# Side-chain swaps in a minibinder against a lipoyl-binding domain-containing protein

The target is a lipoyl-binding domain-containing protein from a Deltaproteobacteria bacterium.

Target sequence: MLQYNLKIGNNTKQIRADLDLESGKGTIETGDSKFQIGFQQITAGLYRLTVSGQAYNVRVDGNGKGKFIFVNGNTYSVEDVPPLKARPSRGKTILESPGEVTPPMPSVVVRVLVKEGDHVEKGQGLVVVTAMKMETTLKAPYSGTIRRINTAPEAKVMPGDILVEIEPEEQRHE

Starting binder: GPSSKSRMEKKIAQLGAYYDTLLELRKKAKKSGSKEDKEEYEEGKEYFLEKLEELVEFLEEEEKKKN

Predicted complex (target, then binder):
Amino acid sequence: MLQYNLKIGNNTKQIRADLDLESGKGTIETGDSKFQIGFQQITAGLYRLTVSGQAYNVRVDGNGKGKFIFVNGNTYSVEDVPPLKARPSRGKTILESPGEVTPPMPSVVVRVLVKEGDHVEKGQGLVVVTAMKMETTLKAPYSGTIRRINTAPEAKVMPGDILVEIEPEEQRHE
Amino acid sequence: GPSSKSRMEKKIAQLGAYYDTLLELRKKAKKSGSKEDKEEYEEGKEYFLEKLEELVEFLEEEEKKKN
């Protein structure tokens, strides 16, 4: 059991947090308030977070600084997550973002926004998918030419399925 | 601005993202046993606690609105 003095805002406030990160449970006391918290890994990239009796299933996709998070059917992009310091092979890869056009979780394709042979720019929308009542636009991780489209509307797709293949122009000579 | 539900979900998403990284750091430190990896795990705990502080601040704000 670990005790932490937590800082809130610009003021230092005394908050007692009894956290056991190994079991993923704890309590937080702030003056008159007491919050029960829990953190449980269901499987790789899927977590159950509990805050005062309310549970959230949290799916995390991506590695390093760029993570896509799914909670209650909504998508969030979380950047500036501290990277692992020992990731030198990932510093300046040709894949600045995840590098693959793959769904973050089991999804159904809603529509495909591009065609084979199209030129796309980094950040351009490629495929709209839906999962857990959430639409997510999968975007080009780099500029290039669409080489192949491996999906279609209404297709069921899984993490790891490469939905769109892009021939990169990534030497930035362009 | 954003609803309390939306702001709560954003805090939960942030916390989940940092927890995901924290677990990777823990696994790496256990596998290697190196001082560097253990120190990285301790840093990861600090970042995770920072996001927990932000969640607690939000929860306190929501508690005050019950009055």

Every structure and binding outcome described here is computed rather than measured.

## Variant 1

The binder swaps are I to V at position 12, Y to R at 18 and E to N at 40. The original residues touch target Y56, D80/V81 and L84, respectively. The combination is predicted to be neutral. V12 keeps target Y56 and adds L49, perhaps offsetting the hydrogen bond that position 18 loses to the D80 backbone. Only improvements are carried forward, so the starting design remains the parent.

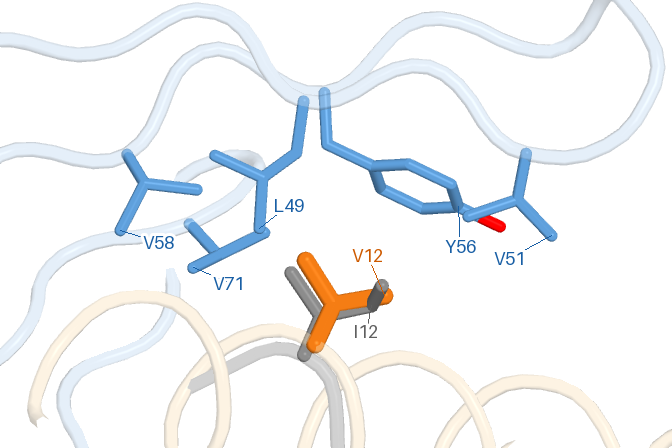
Position 12, I (gray) to V (orange), near target L49 and Y56 (blue). Here and below, any dashes link polar atoms that lie close in one sampled model; the text goes by what most predictions agree on, which may be fewer bonds.

## Variant 2

Y to F at position 19 removes a hydroxyl bonded to the target F39 backbone, and K to M at 45 alters a contact with target L21. Computed binding holds steady. F19 still rests against target F39 and Y47, suggesting that the ring matters more than its hydroxyl.

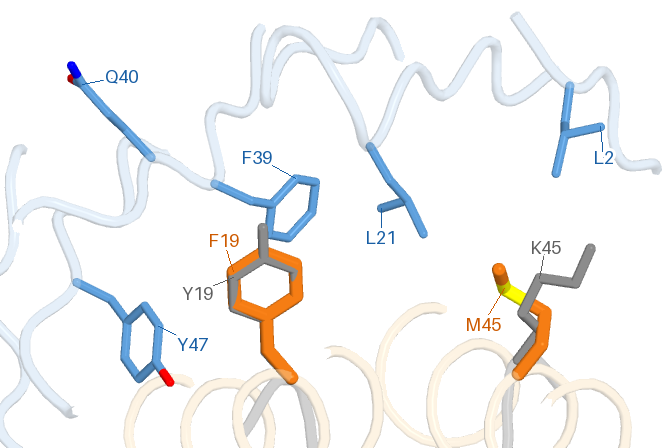
Y to F at 19 and K to M at 45, near target L21, F39 and Y47.

## Variant 3

Y to F at position 19 returns with I to W at 12, which touches target Y56, and A to M at 13, which touches target I69 and Y76. Computed binding goes down. W12 spreads across target L49 to Y56 and the binder shifts, possibly to accommodate the added bulk.

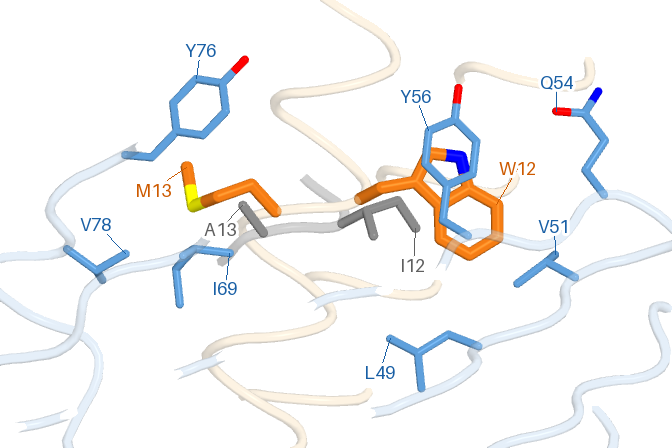
I to W at 12 and A to M at 13, near target Y56, I69 and Y76.

## Variant 4

E to F at position 40 and Y to W at 47 change residues lying against target L84 and P82. Both together are predicted to be tolerated, without gain. The new rings meet the same loop residues, so their size apparently adds little.

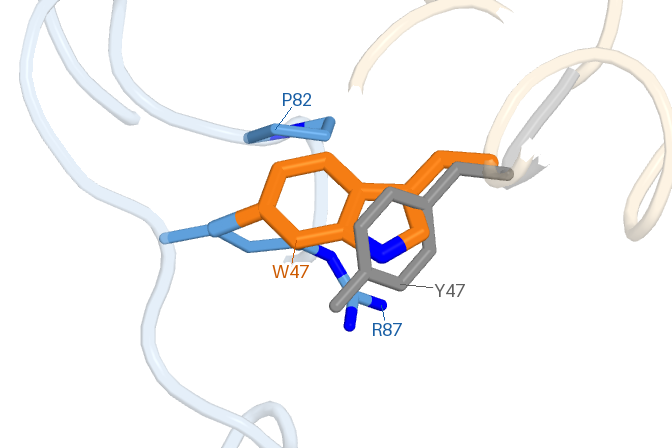
Y to W at 47, near target P82 and R87.

## Variant 5

This variant combines D to Y at position 20, L to M at 49 and L to V at 59. D20 hydrogen-bonds to target Y47 and forms a salt bridge with K67; the leucines touch target Y4 and F35/V51. The result is predicted to be severely damaging. Y20 keeps its packing but loses both polar links, a likely cause, although V59 also loses target V51.

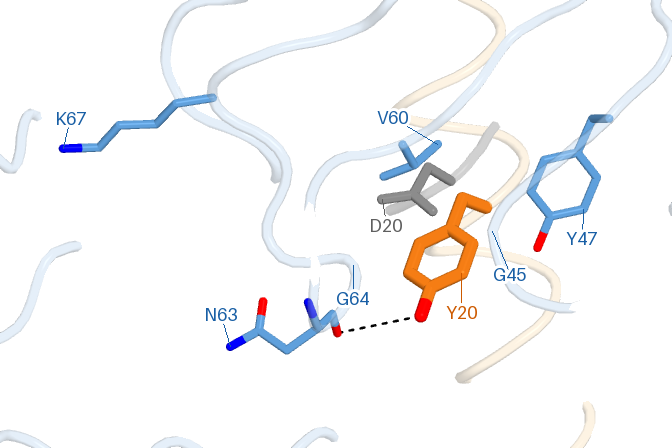
D to Y at 20, near target Y47, V60 and K67.

## Variant 6

Q to I at position 14 accompanies T to S at 21. Q14 grazes target V78, while T21 touches target V81 and hydrogen-bonds to K67. The pair is predicted to be beneficial, and this variant becomes the parent. S21 now bonds to the target P82 backbone, which may steady that loop, and I14 still only grazes V78. Neither swap is tested alone.

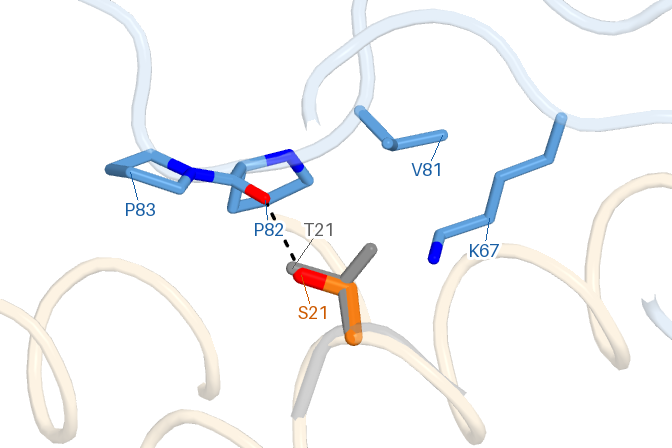
T to S at 21, near target K67 and P82, with the old binder overlaid on the new pose.

## Variant 7

A to W at position 13, facing target I69 and Y76, comes with E to I at 53, facing target L6. By the model, this variant is far less likely to bind. No reliable placement emerges, so contacts cannot explain the loss, though tryptophan may not fit where alanine sits.

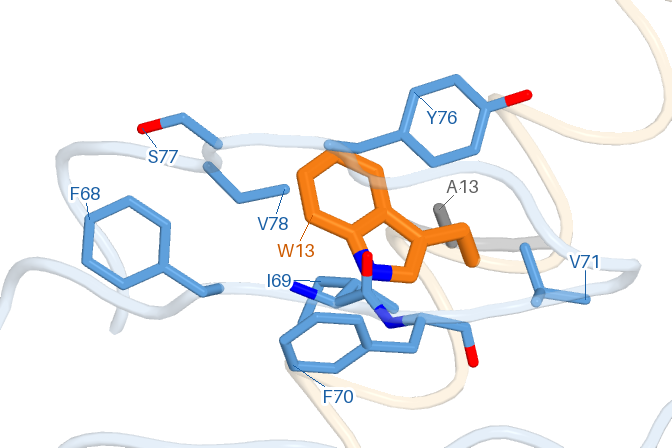
A to W at 13, overlaid on the parent's pose, near target I69 and Y76.

## Variant 8

The swaps are E to G at position 43, E to I at 53 and V to I at 56. E43 brushes target L84, E53 touches target L6, and V56 meets target I8 and I28. The set is predicted to be deleterious. Both isoleucines find hydrophobic partners, but the binder shifts and S21 loses its backbone bond. Crowding, or a helix loosened by glycine, could be responsible.

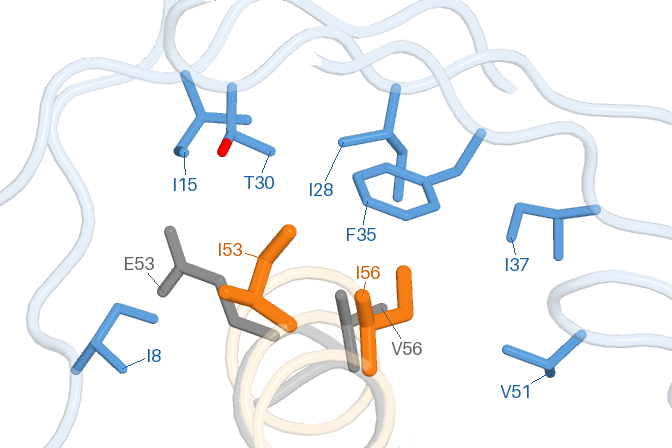
E to I at 53 and V to I at 56, near target I28 and F35, with the old binder overlaid on the new pose.

## Variant 9

A to F at position 13 joins K to R at 35 and K to W at 64. A13 sits against target I69 and Y76, K35 has no stable contact, and K64 lies near the like-charged target K13. Computed binding goes down sharply. F13 hardly reaches I69 and the binder moves, again suggesting too little room for a ring.

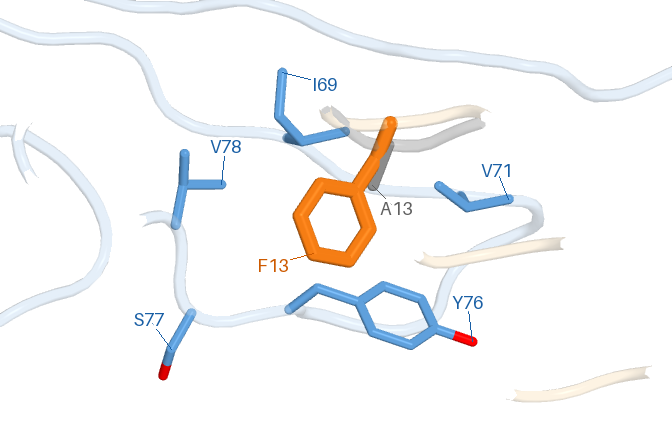
A to F at 13, near target I69, V71 and Y76.

## Variant 10

Y to L at position 19 and Y to D at 47 remove rings that contact target F39/Y47 and P82/L84/R87, respectively. The model makes binding less likely. L19 keeps its partners, while D47 retains target P82 and pairs with R90. That salt bridge apparently cannot make up for the lost aromatic surface.

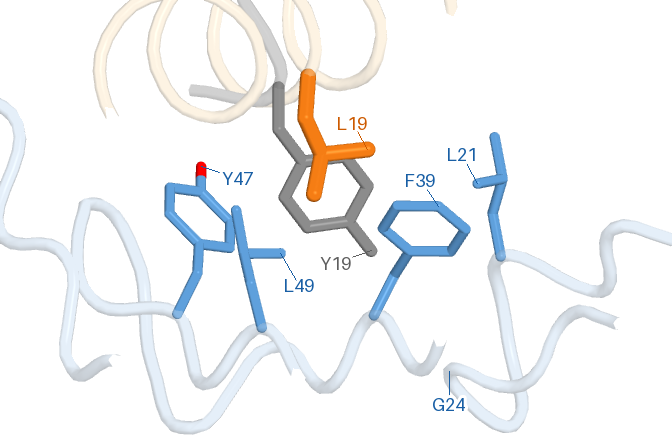
Y to L at 19, near target F39 and Y47.

## Variant 11

Here Y to W at position 18 and S to T at 21 accompany K to R at 35, off the interface. Y18 and S21 bond to the target backbone at D80 and P82. The change is predicted to be damaging. Both bonds disappear, along with packing against target V81, and T21's restored bond to target K67 seems insufficient compensation.

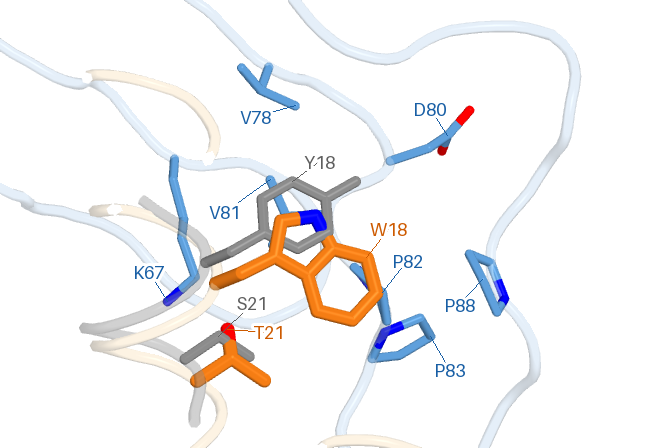
Y to W at 18 and S to T at 21, near target K67, D80 and P82.

## Variant 12

The swaps are E to I at position 9, Y to K at 18 and R to V at 26. E9 hydrogen-bonds to target N72, N74 and Y76, Y18 bonds to target D80, and R26 pairs with target E22. Computed binding falls. K18 forms a salt bridge with D80, but the binder shifts, plausibly because isoleucine cannot supply E9's hydrogen bonds.

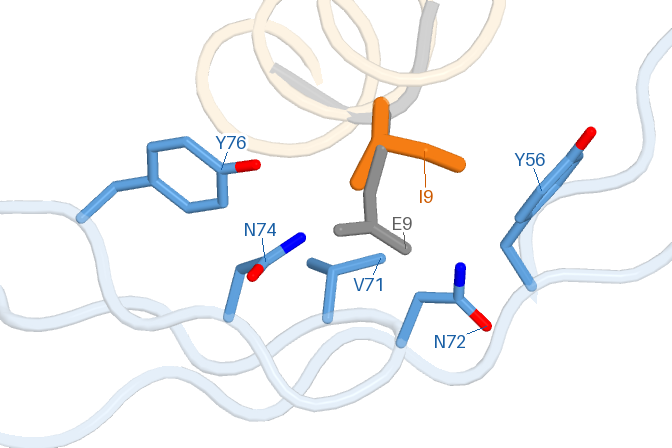
E to I at 9, near target N72, N74 and Y76, with the old binder overlaid on the new pose.

## Variant 13

Y to F at position 19 is combined with L to M at 49 and V to A at 56. The old residues contact target F39/Y47, Y4 and I8/I28, respectively. The trio is predicted to be advantageous and gives the new parent. F19 keeps its partners, M49 reaches target Y4, L6 and A17, and A56 retains target I28. Flexible methionine and compact alanine may seat the second helix better on this hydrophobic surface, but their individual effects are unresolved.

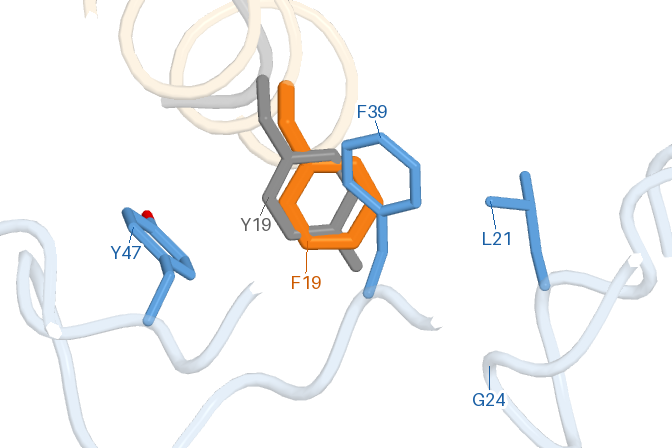
Y to F at 19, near target F39 and Y47.

## Variant 14

D to M at position 20 replaces the polar partner of target Y47 and K67, while K to V at 45 replaces a residue skimming target L2 and Y4. The pair is predicted to be strongly deleterious. The binder cannot be placed with confidence; as in variant 5, losing the aspartate is the likelier cause.

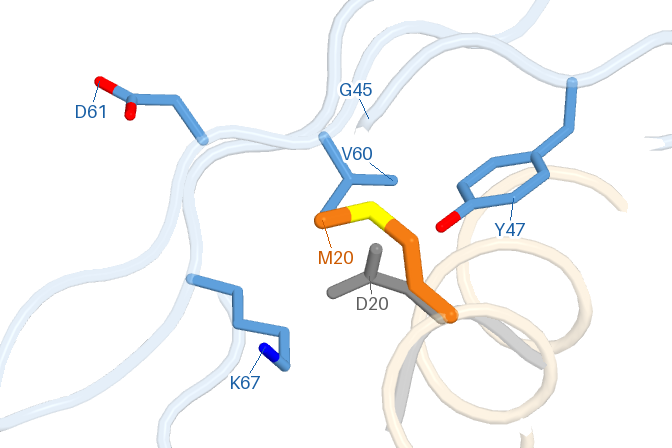
D to M at 20, overlaid on the parent's pose, near target Y47 and K67.

## Variant 15

E to N at position 9 shortens the residue bonded to target N72, N74 and Y76, and E to I at 40 alters a contact with target P83. Computed binding drops. N9 retains only the N72 bond, suggesting that glutamate's reach or charge matters.

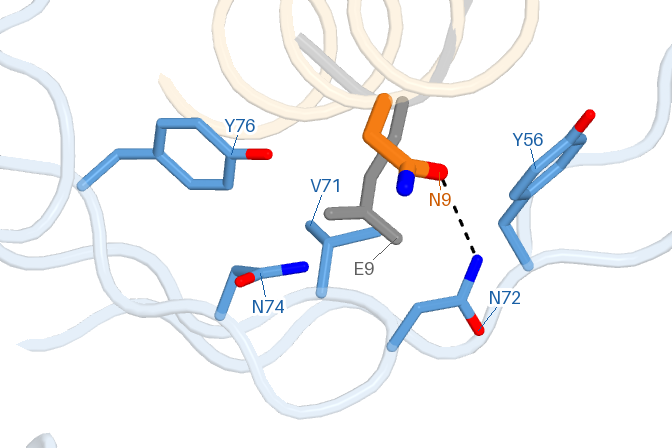
E to N at 9, near target N72, N74 and Y76.

## Variant 16

This variant carries A to I at position 17, F to G at 48 and K to L at 51. The parent residues meet target I69, L19/F39 and T93, respectively. Binding becomes much less likely, by the model. Positions 48 and 51 lose their contacts and the binder shifts. The gap left by phenylalanine may be costly, as may the bulkier I17.

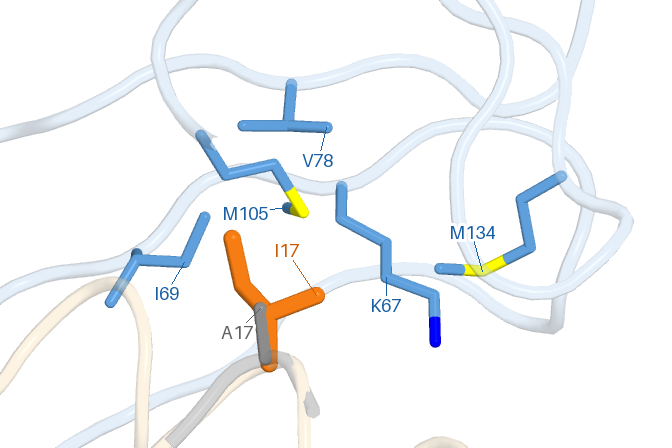
A to I at 17, near target I69 and V78, with the old binder overlaid on the new pose.

## Variant 17

I to K at position 14 and L to F at 59 replace residues that, in this parent, touch target T93/L95 and F35/V51. Computed binding goes down steeply. K14 leaves its loop partners for target V78, while F59 adds target S52. Lost hydrophobic packing at 14 or crowding at 59 could explain the fall.

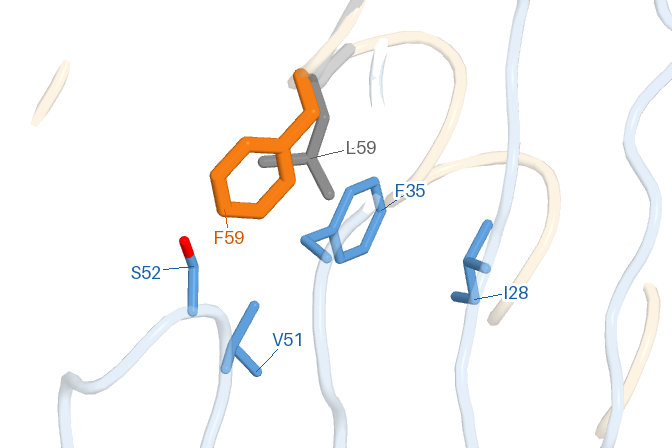
L to F at 59, near target F35, V51 and S52.

## Variant 18

The swaps are A to N at position 13, L to F at 23 and E to D at 40, at contacts with target I69/Y76, Q41/Y47 and P83, respectively. They are predicted to be highly damaging. Each position loses a partner, the binder moves, and E9 loses its bonds to target N72 and N74. Enlarging position 13 is again a suspect.

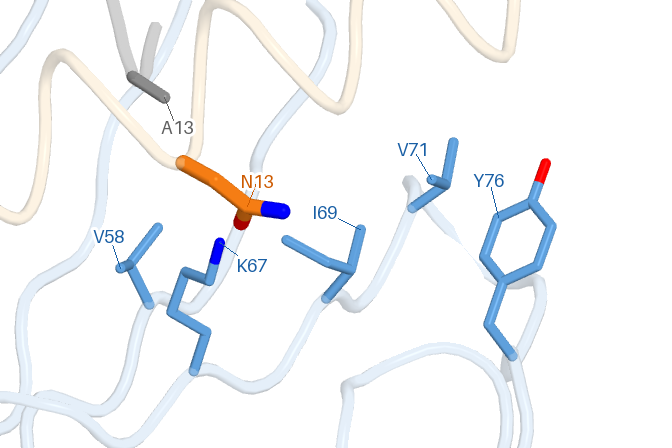
A to N at 13, near target I69 and Y76.

## What the target wants

The best design is variant 13, with far better predicted binding than the start. It carries I14, F19, S21, M49 and A56.

Final binder: GPSSKSRMEKKIAILGAYFDSLLELRKKAKKSGSKEDKEEYEEGKEYFMEKLEELAEFLEEEEKKKN

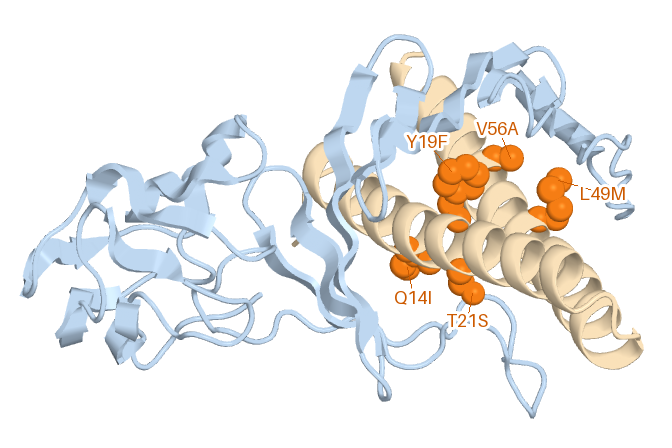
The final complex, with target pale blue, binder pale orange and changed side chains as orange spheres.

On the binder's first helix, the predictions favor two acidic anchors: E9 for target N72, N74 and Y76, and D20 for target Y47 and K67. They also favor a small A13 against target I69 and Y76, an aromatic ring at 19 against target F39, a hydrophobic I14, and Y18 and S21 to bond with the target's loop backbone.

On the second helix, they favor a ring at 47 against target P82 and a hydrophobic face of F48, M49, L52, A56 and L59 against the target's strands.

The predictions argue against replacing either acidic anchor, enlarging position 13, or stripping the ring from 48. Because every variant combines swaps, these preferences are inferences, firmest at positions 9, 13 and 20, where different replacements repeatedly accompany lower computed binding.